# Side-chain swaps in a minibinder against an Actinobacillus AMP-binding protein

The target was an AMP-binding protein from Actinobacillus delphinicola, possibly a single domain of it. Its binding site combined an aliphatic helical surface, a neighboring strand and loops rich in aromatic residues.

Target sequence: MQHNKKFPLWQSEHFQQNEGLLEGVVPEDLVYLKDHFAEFPLVPGVVELQWAVDFIPRLIGCESVEIEKIQKLKYQKFLRPNDRFILKLKWLPEKQQVLFELKTVDENCASGTIKVNVLC

Starting minibinder, 88 residues: MIKFYEFLFLLKKSKNPSLIIYGFFFNEDGELIGEDTFGNPSPELKKEFEEFKKKYKEDPEKAAKEVLEDIKNKFDFEKSEVSIYYLR

This is the structural model for those sequences.
Amino acid sequence: MQHNKKFPLWQSEHFQQNEGLLEGVVPEDLVYLKDHFAEFPLVPGVVELQWAVDFIPRLIGCESVEIEKIQKLKYQKFLRPNDRFILKLKWLPEKQQVLFELKTVDENCASGTIKVNVLC
Amino acid sequence: MIKFYEFLFLLKKSKNPSLIIYGFFFNEDGELIGEDTFGNPSPELKKEFEEFKKKYKEDPEKAAKEVLEDIKNKFDFEKSEVSIYYLR
Repeated sequence: MQHNKKFPLWQSEHFQQNEGLLEGVVPEDLVYLKDHFAEFPLVPGVVELQWAVDFIPRLIGCESVEIEKIQKLKYQKFLRPNDRFILKLKWLPEKQQVLFELKTVDENCASGTIKVNVLC
Repeated sequence: MIKFYEFLFLLKKSKNPSLIIYGFFFNEDGELIGEDTFGNPSPELKKEFEEFKKKYKEDPEKAAKEVLEDIKNKFDFEKSEVSIYYLR
């Protein structure tokens, strides 16, 4: 049975005191790469955003979190197959915001502010 | 629940092979919330993407197709395509 790969290969996951630090590698068989684009496989920006969003419940400690809006979204560099990257998350409870930053060793790739409604 | 649209335009030149990619993110209300770029688009090409931003709100898929068609008619790209991706 062939599995559709929608996630990076997470190498480490660390959550402490409203912060998350995750290391990942883009697998060559990531399902999005063949259609985006066949000759120039790149991870779609919304997929990177989804990867950050997936960790919000763990970051906050609440399984019922709704995204209200996303602000200051910047994409500066595309992730490619086999890229190693760091995803940083910071929960700001007083502002009800999650800050995310995704970077490779050499460059910042994406960042933004995720405004949430916490329902716990 | 917020619905996001990502539009990625891929444009490849035949005579001096280079890649240009332009991505645009919109929220459900049609507000531009982010842009991705790769390559060095000409000022004339950038004007086409400004037209896309103006047309997006009324019919995003139609706007993308119309702008892509204009690019195909005005520029000498070997490959021109747009990809639309939804985040729910």

On the target, V46, L49, Q50 and V53 formed the helical part, I67 through I70 the strand, and residues such as H36, F37, F40, P44, L73, Y75 and F78 the loops. The binder faced them with four strands.

All structures here were predicted, and every verdict on binding came from scoring those modelled interfaces, with nothing measured. Each design was made from the best one so far, the template, and compared with it. Swap positions always refer to the binder.

## 1. G to L at position 34

Swapping G to L at position 34 gave a predicted loss. The glycine, in the binder's third strand, had only grazed target L73, and the leucine variant could not be placed with confidence. There may have been too little room for a side chain.

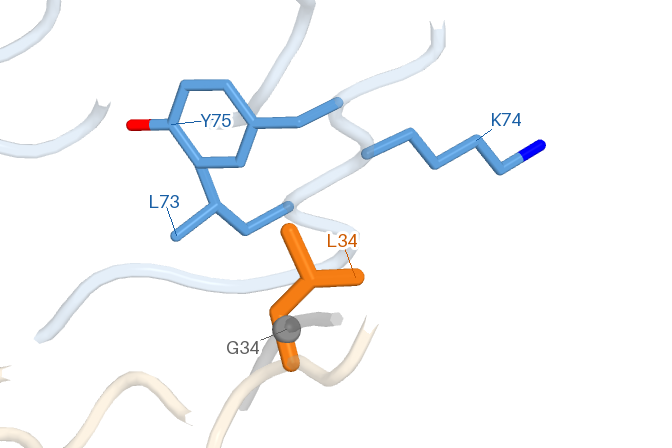
G to L at position 34, overlaid on the template's pose, with the old residue in gray, the new in orange, and target L73, K74 and Y75 in blue. Dashes in these pictures mark polar contacts in a single prediction; the discussion ignores those that don't recur across predictions.

## 2. I to H at position 2

The design with I to H at position 2 was inferior by the score. This first-strand isoleucine had rested against target I67 and K69, whereas histidine yielded no reliable pose. A polar ring was probably a poorer partner for an isoleucine and the aliphatic stem of a lysine.

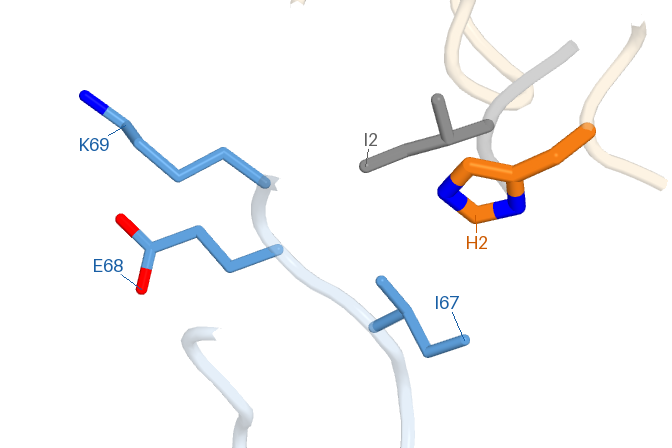
I to H at position 2, beside target I67, E68 and K69.

## 3. E to Y at position 35

E to Y at position 35 was predicted to destabilize the complex. The third-strand glutamate had made only marginal contact with target Y75, yet tyrosine left the binder's placement uncertain. So slight a contact did not explain the result.

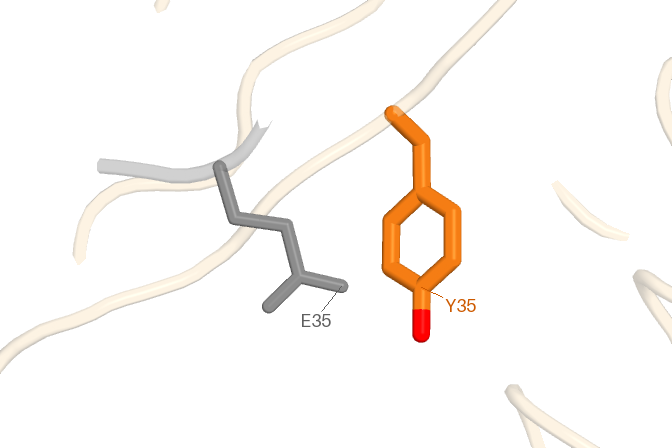
E to Y at position 35, overlaid on the template's pose, with no target residue near enough to draw.

## 4. F to W at position 4

F to W at position 4 left the score about level, and the template kept phenylalanine. From the first strand, the old ring had touched target I70, while the larger indole also reached target V46, L49 and Q50. Binder S83 gained a hydrogen bond to the backbone of target D35 as well. The broader contact brought no clear predicted advantage.

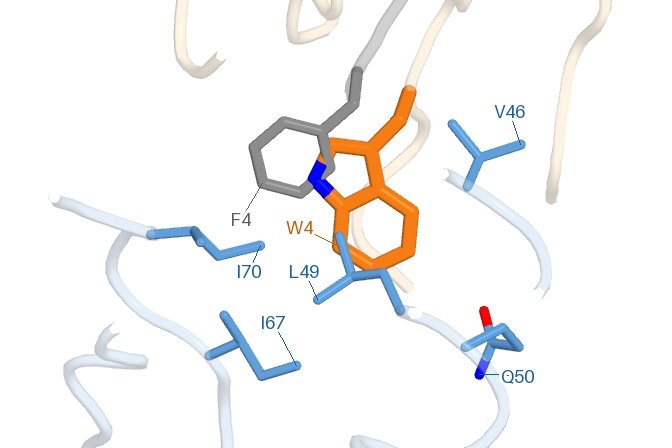
F to W at position 4, among target V46, L49, Q50, I67 and I70.

## 5. N to S at position 16

N to S at position 16 produced a predicted gain, and this design became the template. Neither loop residue held a lasting contact with the target, but the pose shifted. Binder P17 met target F40, and binder F25 picked up target L49 and I70. In exchange, binder F4 left target I70, and binder E6 lost its hydrogen bonds to the backbone of target G45 and V46. The benefit was presumably indirect, perhaps a change in the loop that reseated the strands.

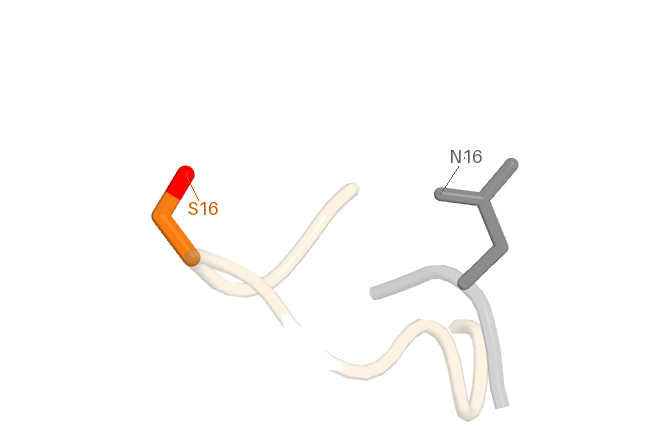
N to S at position 16, with the old binder overlaid on the new pose and no target residue close enough to show.

## 6. L to F at position 8 and Y to R at position 85

Together, L to F at position 8 and Y to R at position 85 were predicted to stabilize the complex, and both were carried forward. In the first strand, phenylalanine lay against target F37 as leucine had, now offering contact between two aromatic rings. In the fourth, arginine retained tyrosine's contacts with target P44 and V46. This design alone could not assign credit to either swap.

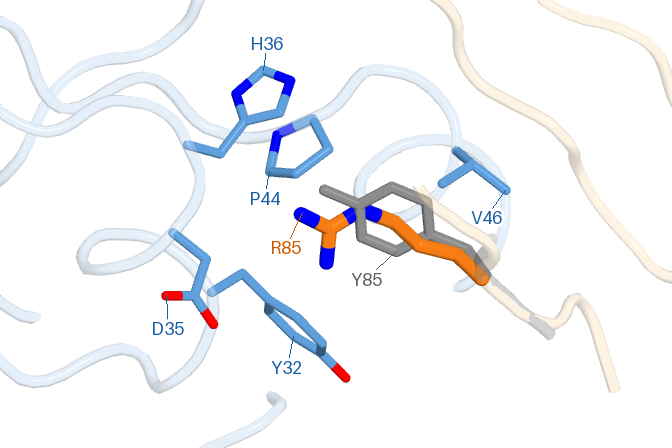
Y to R at position 85, near target Y32, D35, H36, P44 and V46.

## 7. F to E at position 8 and I to V at position 33

Combining F to E at position 8 with I to V at position 33 caused a large predicted loss. In the template, binder F8 had leaned on target F37, and binder I33, in the third strand, had shared a backbone hydrogen bond with target I70. No dependable pose emerged for the variant. A charge beside an aromatic ring seemed the likelier problem, since valine can make the same backbone bond, but the swaps were not separated.

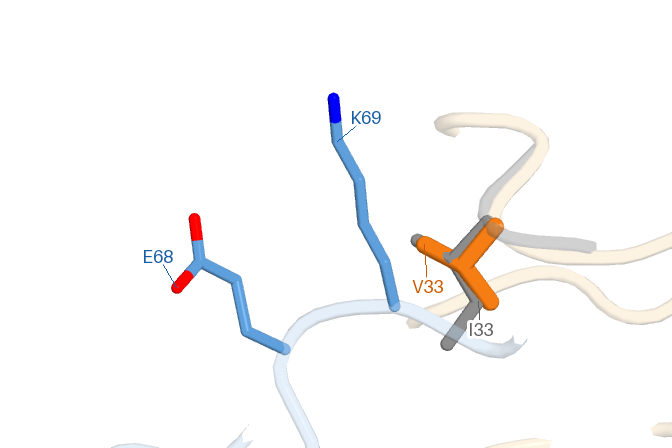
I to V at position 33, overlaid on the template's pose beside target E68 and K69.

## 8. R to Y at position 85

Reverting R to Y at position 85 was superior by the score and gave the next template. Tyrosine covered the same target residues, P44 and V46, while binder L19 gained contact with target F78. A neutral ring plausibly suited that nonpolar patch better than a charged group did.

This design differed from design 5 only by phenylalanine at position 8. That isolated the phenylalanine as favorable and implied that design 6 had advanced despite its arginine.

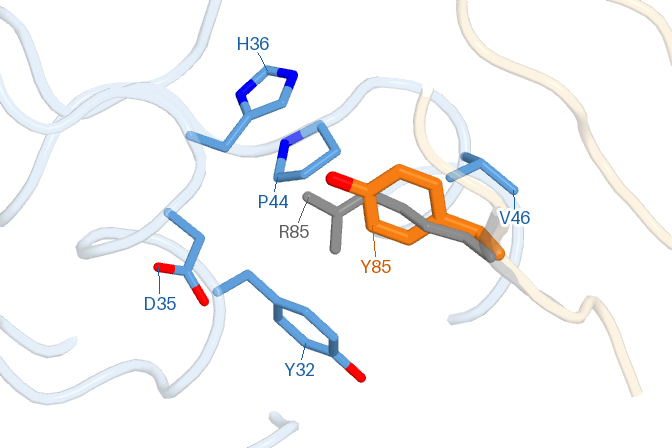
R to Y at position 85, with target Y32, D35, H36, P44 and V46.

## 9. D to Y at position 36 and F to M at position 38

D to Y at position 36 with F to M at position 38 made little predicted difference, and neither third-strand swap was kept. Tyrosine touched target L73 and Y75 as aspartate had. Methionine held target F78 but gave up phenylalanine's contact with target Q76. Binder L19 also left target F40 and F78, and the salt bridge from binder K79 to target E39 disappeared. The swaps may each have been tolerated, or their effects may have cancelled.

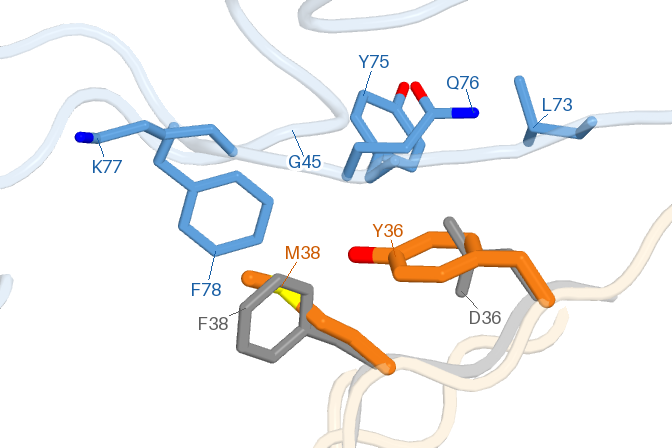
D to Y at position 36 and F to M at position 38, near target L73, Y75, Q76 and F78.

## 10. Y to V at position 85

With Y to V at position 85, the design was far inferior by the score. Tyrosine had spanned target P44 and V46, and with valine the binder had no trustworthy placement. The short, branched side chain probably could not fill the space left by the ring.

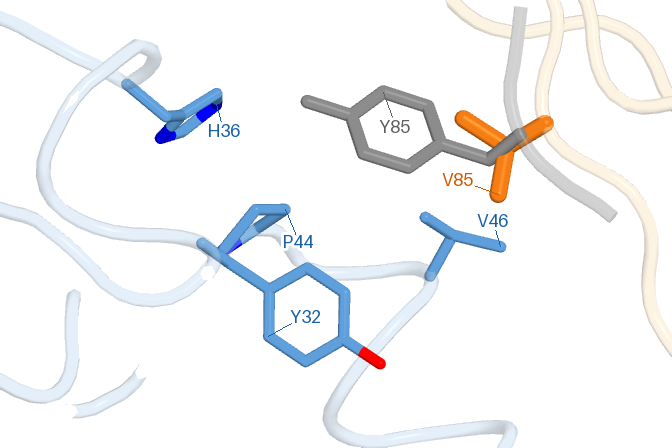
Y to V at position 85, facing target Y32, H36, P44 and V46.

## 11. E to Y at position 6

E to Y at position 6 was predicted to destabilize the complex severely. The first-strand glutamate had formed a hydrogen bond with target H36, whereas tyrosine merely brushed target G45 and V46. The salt bridge between binder K79 and target E39 went too. This spot appeared to favor a carboxylate that could pair with the histidine over a bulky ring.

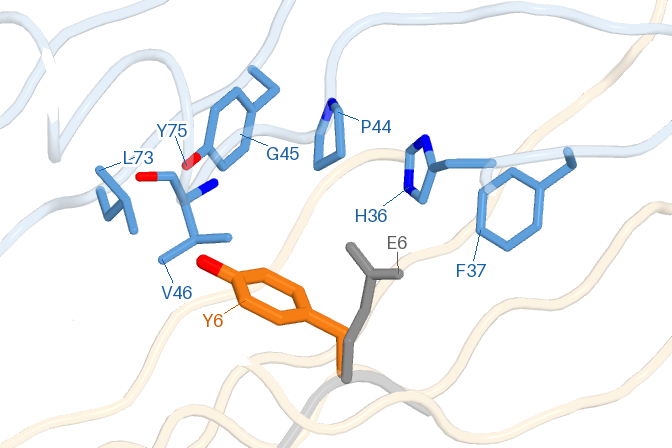
E to Y at position 6, near target H36, F37, P44, G45 and V46.

## 12. F to M at position 25

A large predicted loss followed F to M at position 25. From the second strand, phenylalanine had contacted target V46, L49, I70 and L73, bridging helix, strand and loop. Methionine kept only target L49 and L73, and binder L87 lost target I67. Hydrophobicity alone seemed insufficient, as a slim, flexible chain covers less of such a patch than a broad ring.

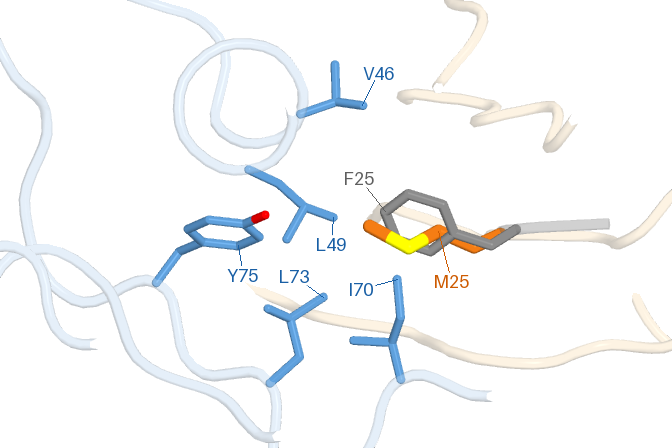
F to M at position 25, among target V46, L49, I70, L73 and Y75.

## 13. P to Y at position 17

The swap of P to Y at position 17 was inferior by the score. Tyrosine settled against target F40, which the loop proline had only skimmed. However, binder L19 lost target F40 and F78, and binder K79 lost its salt bridge to target E39. Design 9 had shed the same contacts without penalty, so the cost may instead have come from removing proline's restraint on the loop.

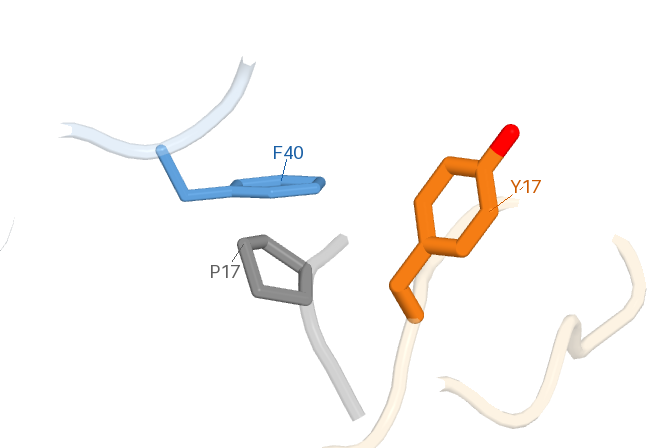
P to Y at position 17, next to target F40.

## 14. F to W at position 8 and I to Y at position 33

F to W at position 8 and I to Y at position 33 were jointly predicted to destabilize the complex greatly. The old residues had supplied the ring contact with target F37 and the backbone bond to target I70, and the variant found no convincing pose. Both swaps added bulk, so crowding at either position was plausible.

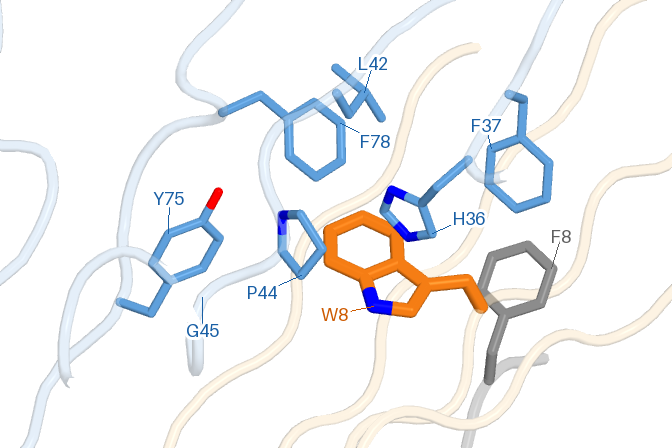
F to W at position 8, near target H36, F37, P44, Y75 and F78.

## 15. F to G at position 25

F to G at position 25 was far inferior by the score. Glycine made no persistent contact where the ring had engaged target V46, L49, I70 and L73. Binder E6 also lost its hydrogen bond to target H36, and binder L19 left target F40. These wider changes suggested that the ring helped seat the binder as a whole.

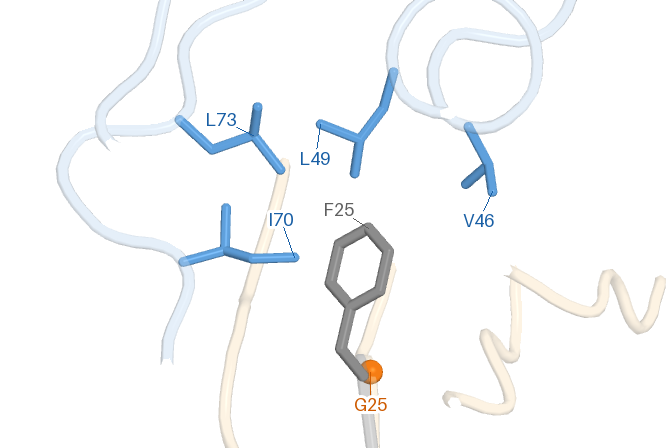
F to G at position 25, opposite target V46, L49, I70 and L73.

## 16. Y to I at position 85

Changing Y to I at position 85 brought a large predicted loss. Isoleucine still touched target P44 and V46, although binder L87 lost target I67, so the contacts explained the size of the drop poorly. Arginine had cost less here than valine or isoleucine, which hinted that reach and a flat end group mattered more than hydrophobicity alone.

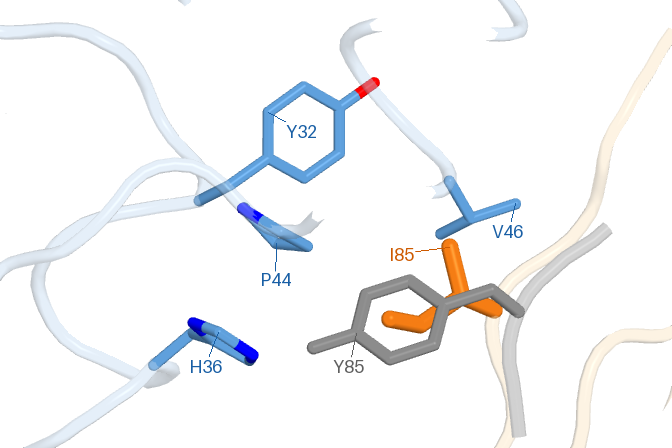
Y to I at position 85, beside target Y32, H36, P44 and V46.

## 17. F to I at position 25 and Y to G at position 85

The pairing of F to I at position 25 with Y to G at position 85 was predicted to destabilize the complex strongly. Of phenylalanine's partners, isoleucine retained only target L73, while glycine lost target P44 and scarcely reached target V46. Binder L19 also left target F78. New contacts appeared, from binder F4 and E6 to target G45 and from binder S83 to target F37, but they apparently could not make up for the two missing rings.

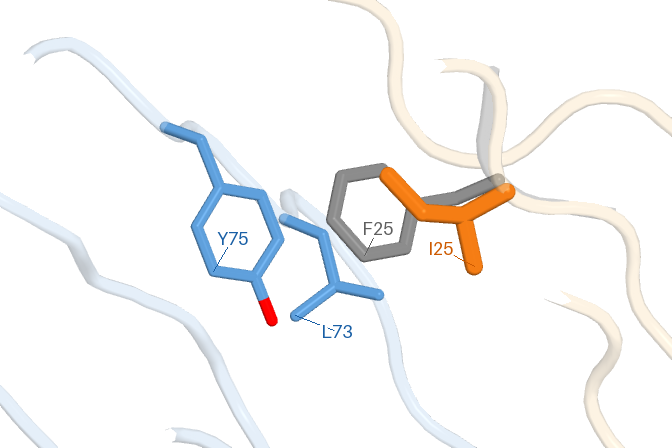
F to I at position 25, with the old binder overlaid on the new pose near target L73 and Y75.

## 18. F to L at position 8 and D to K at position 29

F to L at position 8 plus D to K at position 29 gave a predicted loss. Leucine touched target H36 as well as phenylalanine's partner, target F37, while loop position 29 had no stable target contact before or after. Binder L19 traded target F40 for F37, and binder K79 lost its salt bridge to target E39. The result agreed with the earlier preference for phenylalanine, though the charge reversal may have contributed.

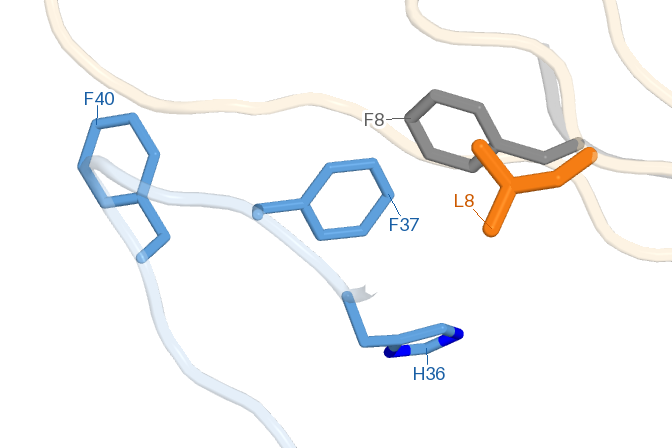
F to L at position 8, with target H36, F37 and F40.

## The best design and what the target favored

Design 8 was the best overall, far superior to the start by the score, with a moderately confident predicted interface. It carried two net swaps, L to F at position 8 and N to S at position 16.

Final sequence: MIKFYEFFFLLKKSKSPSLIIYGFFFNEDGELIGEDTFGNPSPELKKEFEEFKKKYKEDPEKAAKEVLEDIKNKFDFEKSEVSIYYLR

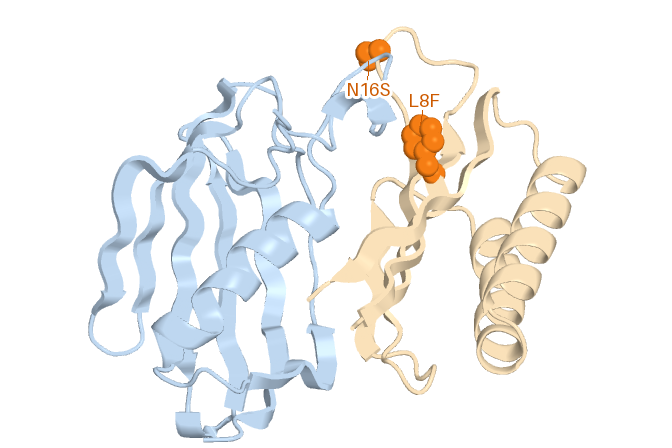
The whole final complex, with the target in pale blue, the binder in pale orange and the side chains that differed from the start as orange spheres.

The predictions favored binder strands presenting three aromatic side chains: F25 across target V46, L49, I70 and L73, Y85 over target P44 and V46, and F8 against target F37. Among these, binder E6 supplied a polar partner for target H36. Serine was preferred to asparagine at loop position 16, apparently through its effect on the pose.

Nonpolar contacts surrounded this center. Binder I2 and L87 met target I67, with L87 also lying along the helix, and binder L10, L19, I21 and F38 between them covered target F40 and F78. Binder I33 bonded through its backbone to target I70. The salt bridge from binder K79 to target E39 was present, though one design lost it at no clear cost.

The predictions argued against replacing the rings at positions 25 and 85 with aliphatic residues or glycine, and against tyrosine at positions 6, 17 or 35, histidine at position 2 and leucine at position 34. Extra bulk or additional contacts did not reliably help. The modelled site favored rings that fitted its nonpolar patches, with the glutamate kept beside its histidine.